# Substitutions in a minibinder against Cx9C motif-containing protein 4

The target was Cx9C motif-containing protein 4 from Diptera.

Target sequence: MSSKKSKDPCKVSACRIQTCLKEHKFDETRCYDVLEAMRQCCLKWHQVSLCCSGIKLDRDYLADKEAADREREQQQKKQQQQE

Starting binder: QLNYPLKLDEEMMRILFRIFVRRMKYPGAKFEGVELDVLLFAIQQMEENGKYREAEELKRALQ

Computed backbone of the complex, before any changes:
Amino acid sequence: MSSKKSKDPCKVSACRIQTCLKEHKFDETRCYDVLEAMRQCCLKWHQVSLCCSGIKLDRDYLADKEAADREREQQQKKQQQQE
Amino acid sequence: QLNYPLKLDEEMMRILFRIFVRRMKYPGAKFEGVELDVLLFAIQQMEENGKYREAEELKRALQ
């Protein structure tokens, strides 16, 4: 079978990182969820995916996301001090 | 950190560099729309952080 339609198995996840950064004005703290999705893809496919060469497989982006979300919620709470 | 300028950290710059260099291996690679915007910002961030060789390599994608 010579018909190969599959490309880099993690290319879609890599593209989502770029889209997320652009949508959030390059605030990477709002993109930890897509970074975690890329990390999960690379855990499975790093031996065949060229997109995975810069990804740290042992970084817990979900923990970073939770910390960033809590910080934003606390800042919004302080904003409620208006009249 | 009020009015903190948006910046990429070193890990993100490394991730983007590897993604773009792999894309550039194929002749005729085109960067437009979102990918172009991200490429331009990554080049700027690399220059601000002294990564001049990486920035010059990525600038070839603009040719």
């Amino acid at each position: 079978m010579s018909s190969k339609k599959s490309k880099d198995p993690c290319k879609v996840s890599a593209c989502r990182i770029q889209t997320c950064l652009k949508e959030h004005k390059f605030d990477e703290t709002r993109c930890y969820d897509v970074l975690e999705a890329m990390r999960q893809c690379c855990l499975k496919w790093h031996q065949v995916s060229l997109c995975c060469s810069g990804i740290k497989l042992d970084r817990d982006y979900l923990a970073d996301k939770e910390a960033a979300d809590r910080e934003r919620e606390q800042q919004q709470k302080k904003q409620q001090q208006q009249e | 950190q009020l009015n903190y300028p948006l910046k990429l950290d070193e890990e993100m710059m490394r991730i983007l560099f590897r993604i773009f260099v792999r894309r550039m291996k194929y002749p005729g690679a085109k960067f437009e729309g979102v990918e172009l915007d991200v490429l331009l910002f990554a080049i700027q961030q690399m220059e601000e952080n002294g990564k001049y060789r990486e920035a010059e390599e990525l600038k070839r994608a603009l040719q």

All structures and outcomes here were computed, not measured.

## Candidate 1

For this binder, R14->E + L16->F was predicted to hinder binding severely. In the parent (the best design so far, here the starting binder), L16 on helix 1 rested against target L21, while R14 only grazed target K56. The candidate could not be placed reliably. Phenylalanine may have been too bulky, but neither substitution was tested alone.

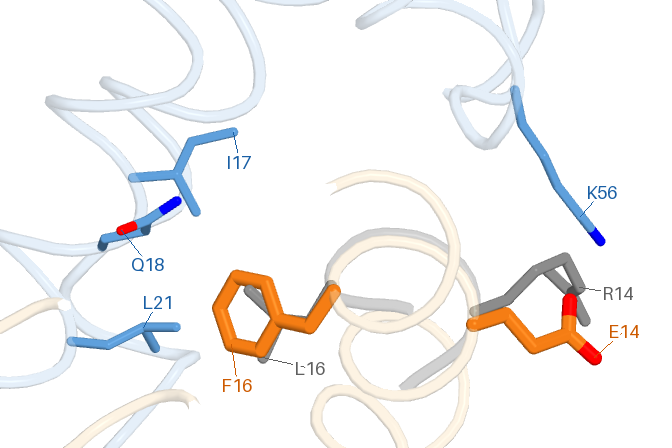
L16->F + R14->E overlaid on the parent's pose near target L21 and K56, with old side chains gray, new ones orange and target residues blue. Only one of the repeated predictions is pictured each time, with dashes for its possible hydrogen bonds; a bond that most other predictions lack is treated as absent in the text.

## Candidate 2

With F41->Y in the binder, predicted affinity rose sharply. Both rings, on helix 2, lay against target F26. Elsewhere, binder L8 gained contact with F26, and binder E11 lost its packing against target K56. Tyrosine preserved the aromatic pairing, but no hydrogen bond from its hydroxyl explained so large a gain. This became the parent.

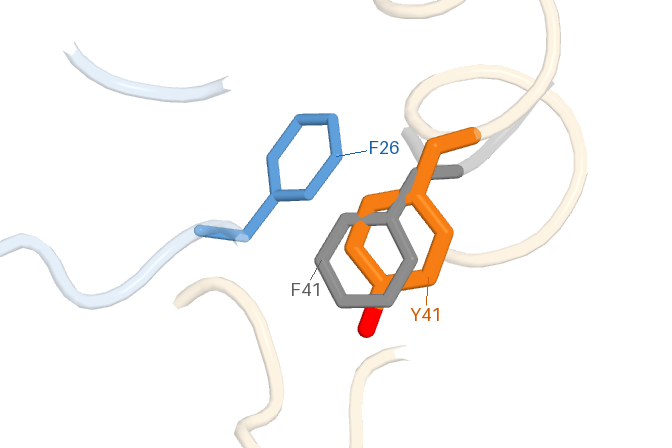
F41->Y beside target F26.

## Candidate 3

Set against the parent, Y41->I was far inferior in modelled binding. Binder Y41 had leaned on target F26, whereas the isoleucine candidate had no dependable pose. Isoleucine is hydrophobic but branched rather than flat, so this site probably needed a ring.

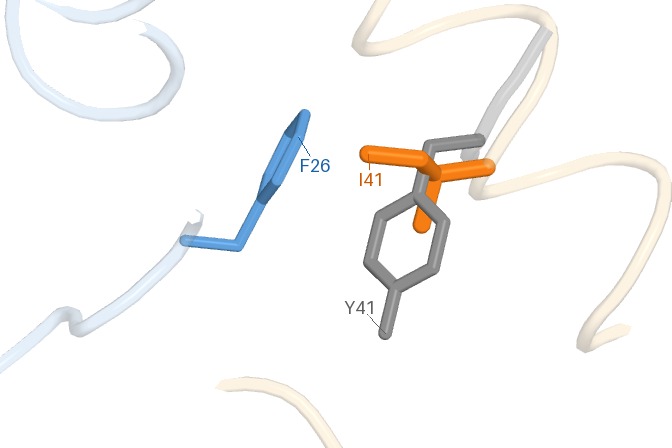
Y41->I overlaid on the parent's pose beside target F26.

## Candidate 4

According to the prediction, D37->P bound far worse than the parent. Binder D37 had packed against target K22 and formed a salt bridge with it. No trustworthy pose emerged, but proline removes both the charge and a backbone hydrogen-bond donor, so it may have cost the bridge and distorted helix 2.

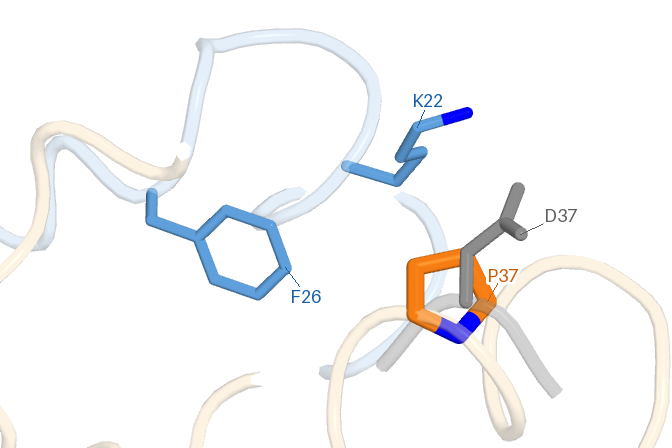
D37->P overlaid on the parent's pose near target K22 and F26.

## Candidate 5

Next came E11->M + R18->V, and the predicted call was greatly reduced binding. On helix 1, binder E11 had made a salt bridge to target R59 and a hydrogen bond to Y61, while binder R18 lay against target S53 and G54. The candidate's placement was uncertain. Losing the carboxylate was a plausible cause, though valine, a poor helix former, could have contributed.

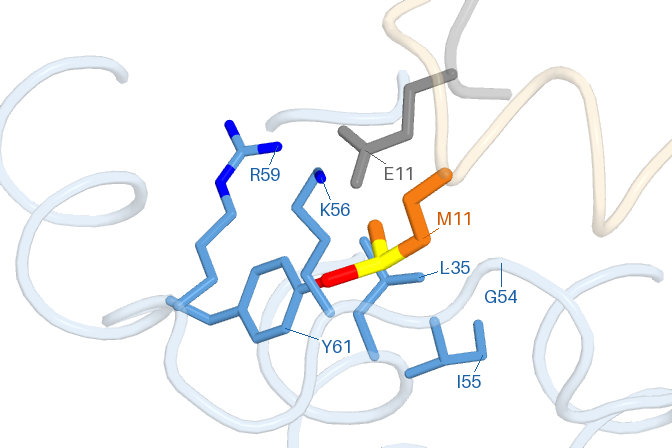
E11->M near target K56, R59 and Y61.

## Candidate 6

In terms of predicted binding, D9->S + Y26->E made the binder superior to the parent. Both positions lay in loops. Binder D9 had held target E28 through a backbone hydrogen bond, bringing two negative charges together. Serine kept that bond, added another and removed the charge conflict. Binder Y26 had lacked a steady partner, whereas E26 formed a salt bridge with target K11. Either change could have helped, and both were carried forward.

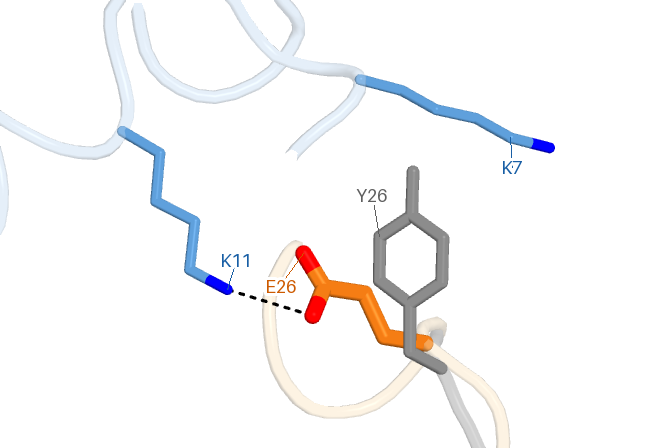
Y26->E near target K7 and K11.

## Candidate 7

For this binder, E11->Y + I19->Q was predicted to hinder binding badly. Binder Y11 packed against target K56, R59 and Y61 and made hydrogen bonds, but the R59 salt bridge was gone. On helix 1, Q19 retained isoleucine's contact with target A14, adding hydrogen bonds to that residue's backbone and to target Q18. The new bonds apparently could not repay the lost charge pair, the burial of a polar amide, or both.

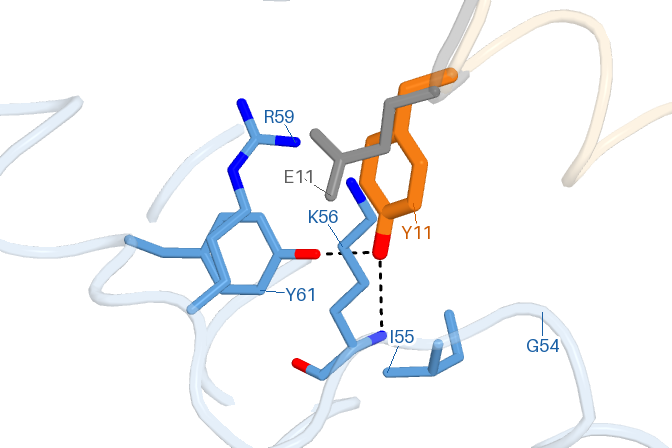
E11->Y near target K56, R59 and Y61.

## Candidate 8

When K7->N + E35->R went into the binder, computed affinity fell steeply. Binder loop residue K7 had brushed target E28, and asparagine found no lasting contact. Position 35 on helix 2 only skimmed target Q18 before and after. These sparse contacts did not explain the drop.

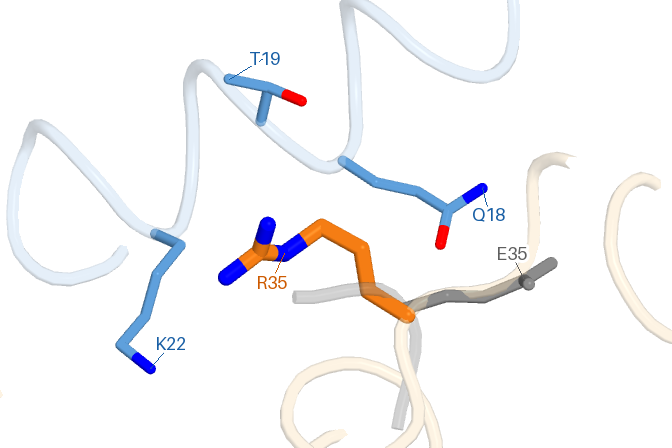
E35->R near target Q18, T19 and K22.

## Candidate 9

Compared with the parent, M12->F + R22->K was inferior in predicted binding. On helix 1, F12 kept methionine's contacts with target L21, E28 and L35 and also reached Y32. Binder K22 still touched target L50 but lacked arginine's salt bridge to target D8. The rigid ring may have fitted less comfortably than flexible methionine, although the two effects were not separated.

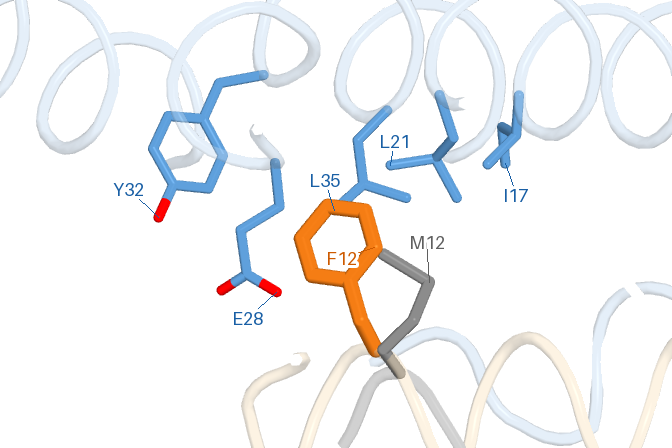
M12->F among target L21, E28, Y32 and L35.

## Candidate 10

The prediction had L6->H + R18->H binding better than the parent. In the binder's opening loop, H6 touched target F26 as well as leucine's partner, D27. Binder H18 stayed against target S53 and G54. Binder P5 and R14 also gained contacts with target K25 and G54, respectively. Broader packing may have accounted for the gain, and the pair was kept.

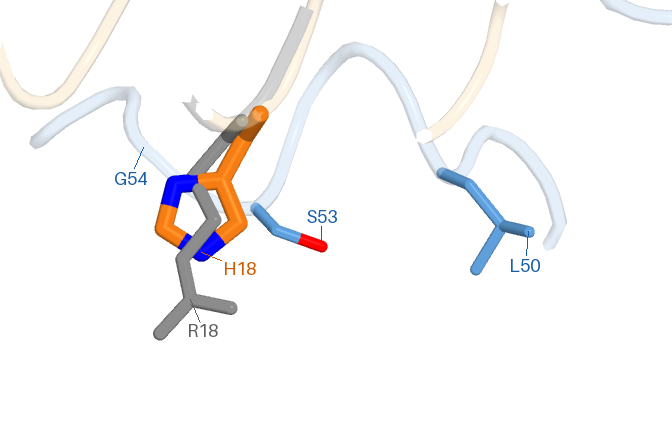
R18->H near target L50, S53 and G54.

## Candidate 11

For E11->A + E35->D, the predicted call was reduced binding. Binder A11 only grazed target R59, giving up the salt bridge and the hydrogen bond to target Y61. Binder position 35 remained marginal at target Q18, although binder R23 gained a hydrogen bond there. The missing E11 interactions seemed the likelier cause.

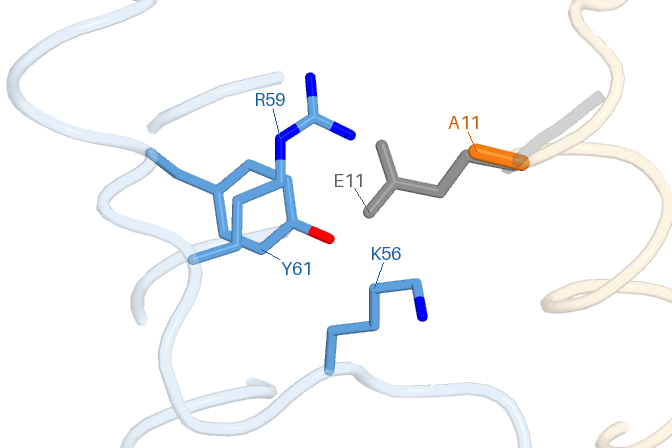
E11->A near target K56, R59 and Y61.

## Candidate 12

As modelled, R22->A made the binder superior to the parent. Alanine retained the packing against target L50 and C51 without the salt bridge to D8, and binder E26 gained packing against target K11. A small, helix-favoring residue may simply have fitted better. The bridge thus looked dispensable, making its loss a weak explanation for candidate 9. This became the parent.

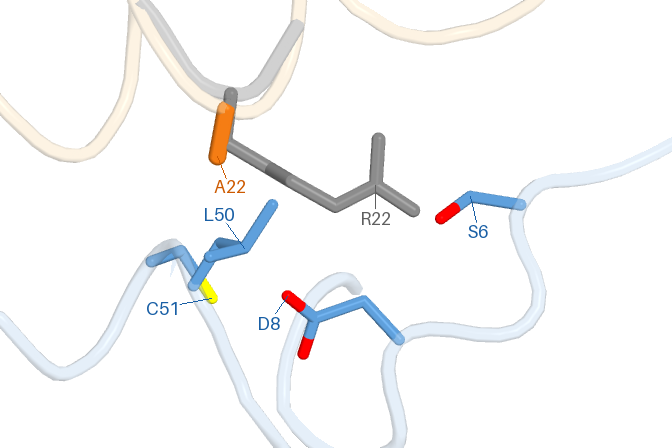
R22->A near target D8, L50 and C51.

## Candidate 13

For this binder, S9->H + E35->L was predicted to be binding-neutral. Histidine preserved both kinds of hydrogen bond to target E28 and added packing, while binder L35 settled against target Q18, which glutamate had only brushed. The extra contact brought no clear benefit, so the parent stayed.

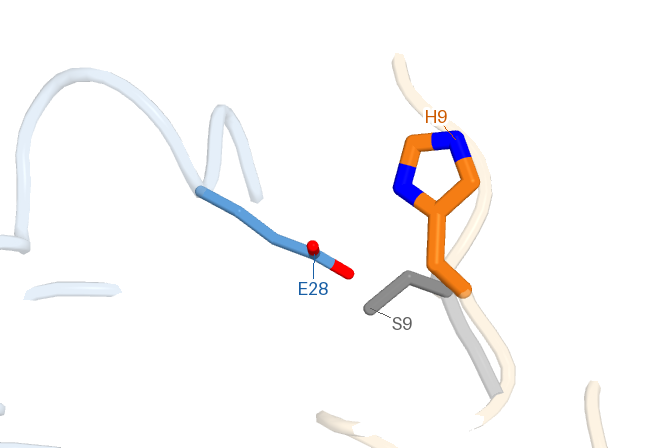
S9->H beside target E28.

## Candidate 14

With R14->E + I15->V in the binder, predicted affinity held roughly level. Binder position 14 lost its hydrogen bond to the target G54 backbone but no longer put a positive charge near target K56, possibly an even trade. Binder V15 touched target I55, as isoleucine had. The pair was not kept, but tolerance of E14 here pointed toward L16->F as the problem in candidate 1.

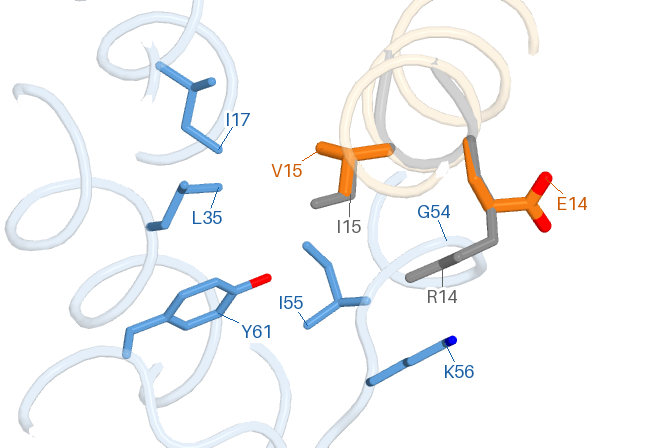
I15->V + R14->E near target G54, I55 and K56.

## Candidate 15

Set against the parent, R23->A was essentially indistinguishable in computed binding. Alanine removed a helix 1 positive charge near target K11. That lysine lost its salt bridge with binder E26 and formed one with binder E35, so the changes may have cancelled out. The parent was retained.

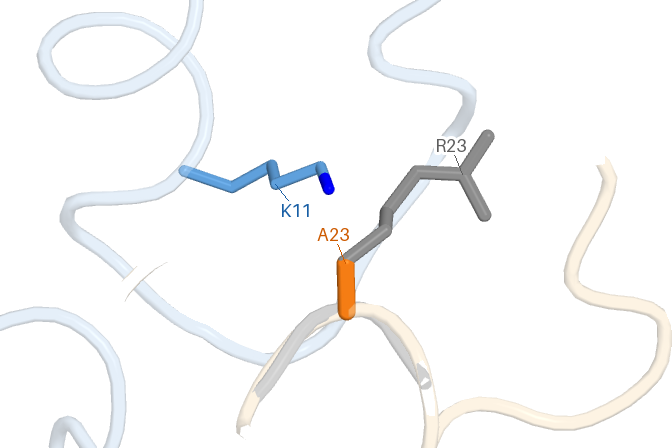
R23->A beside target K11.

## Candidate 16

According to the prediction, R23->M bound about as well as the parent. Methionine also removed the like-charge pairing, but made only glancing contact with target K11 and Q18. Together with the alanine result, this suggested that the repulsion cost little. Binder R23 stayed.

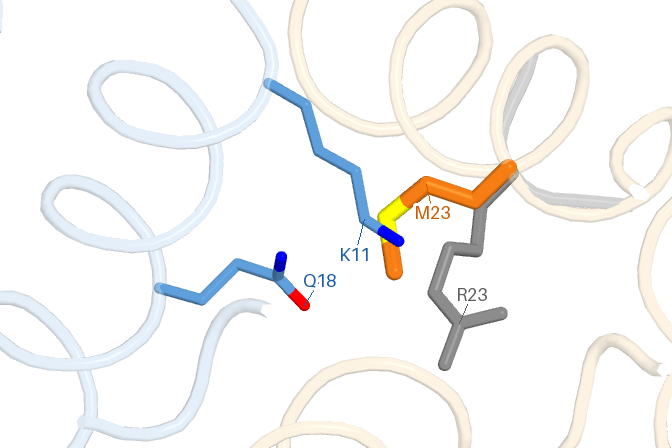
R23->M near target K11 and Q18.

## Candidate 17

Next was H6->Q, and the predicted call was little change in binding. Glutamine maintained the contacts with target F26 and D27, although binder P5 lost its contact with target K25. A ring therefore seemed unnecessary at binder position 6. The substitution was not adopted.

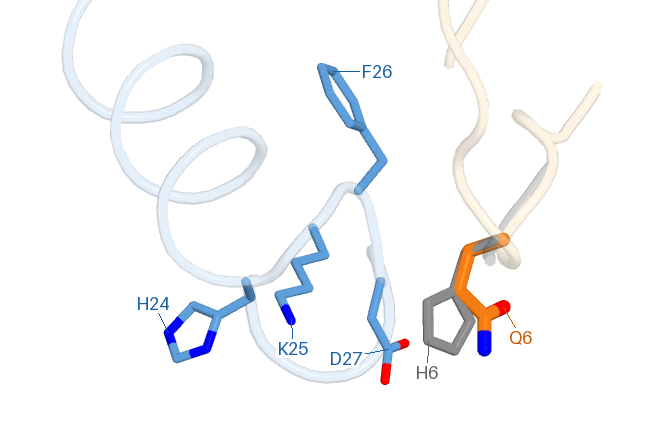
H6->Q near target K25, F26 and D27.

## Candidate 18

In terms of expected binding, E11->L + E35->L made the binder inferior to the parent. Binder L11 traded the polar bonds to target R59 and Y61 for packing against K56, while binder L35 again lay against target Q18. Since E35->L had been tolerated in candidate 13, losing E11 was the more probable cause.

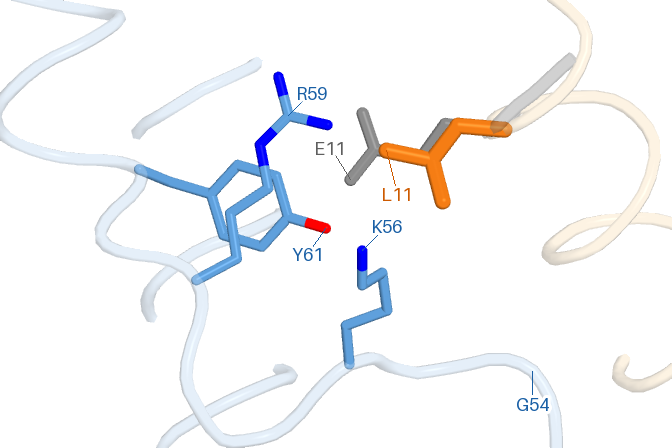
E11->L near target K56, R59 and Y61.

## What the target wants from a binder

The best design was candidate 12, carrying L6->H + D9->S + R18->H + R22->A + Y26->E + F41->Y. It was predicted to bind far better than the start, with a confidently modelled interface.

Final binder: QLNYPHKLSEEMMRILFHIFVARMKEPGAKFEGVELDVLLYAIQQMEENGKYREAEELKRALQ

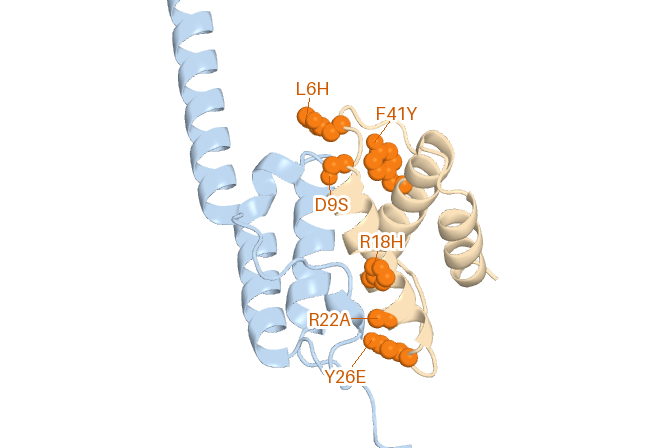
The final complex, with the target pale blue, the binder pale orange and side chains differing from the start as orange spheres.

The predictions favored an aromatic ring at binder position 41, preferably tyrosine, against target F26. They also favored keeping binder E11 opposite target R59 and Y61, and binder D37 opposite target K22. Every candidate replacing E11 fared worse, although each carried a second substitution. Binder M12, I15, L16 and I19 supplied nonpolar packing across target A14, L21, L35 and I55, and alanine beat arginine at binder position 22.

Evidence from paired substitutions supported an uncharged hydrogen-bonding residue at binder position 9, an acid at 26, and histidines at 6 and 18, with glutamine also acceptable at 6. Binder position 23 was permissive.

The predictions argued against proline at binder position 37 and isoleucine at 41 and, less directly, against phenylalanine at 12 or 16 and glutamine at 19. Additional contacts alone were no reliable sign of better predicted binding.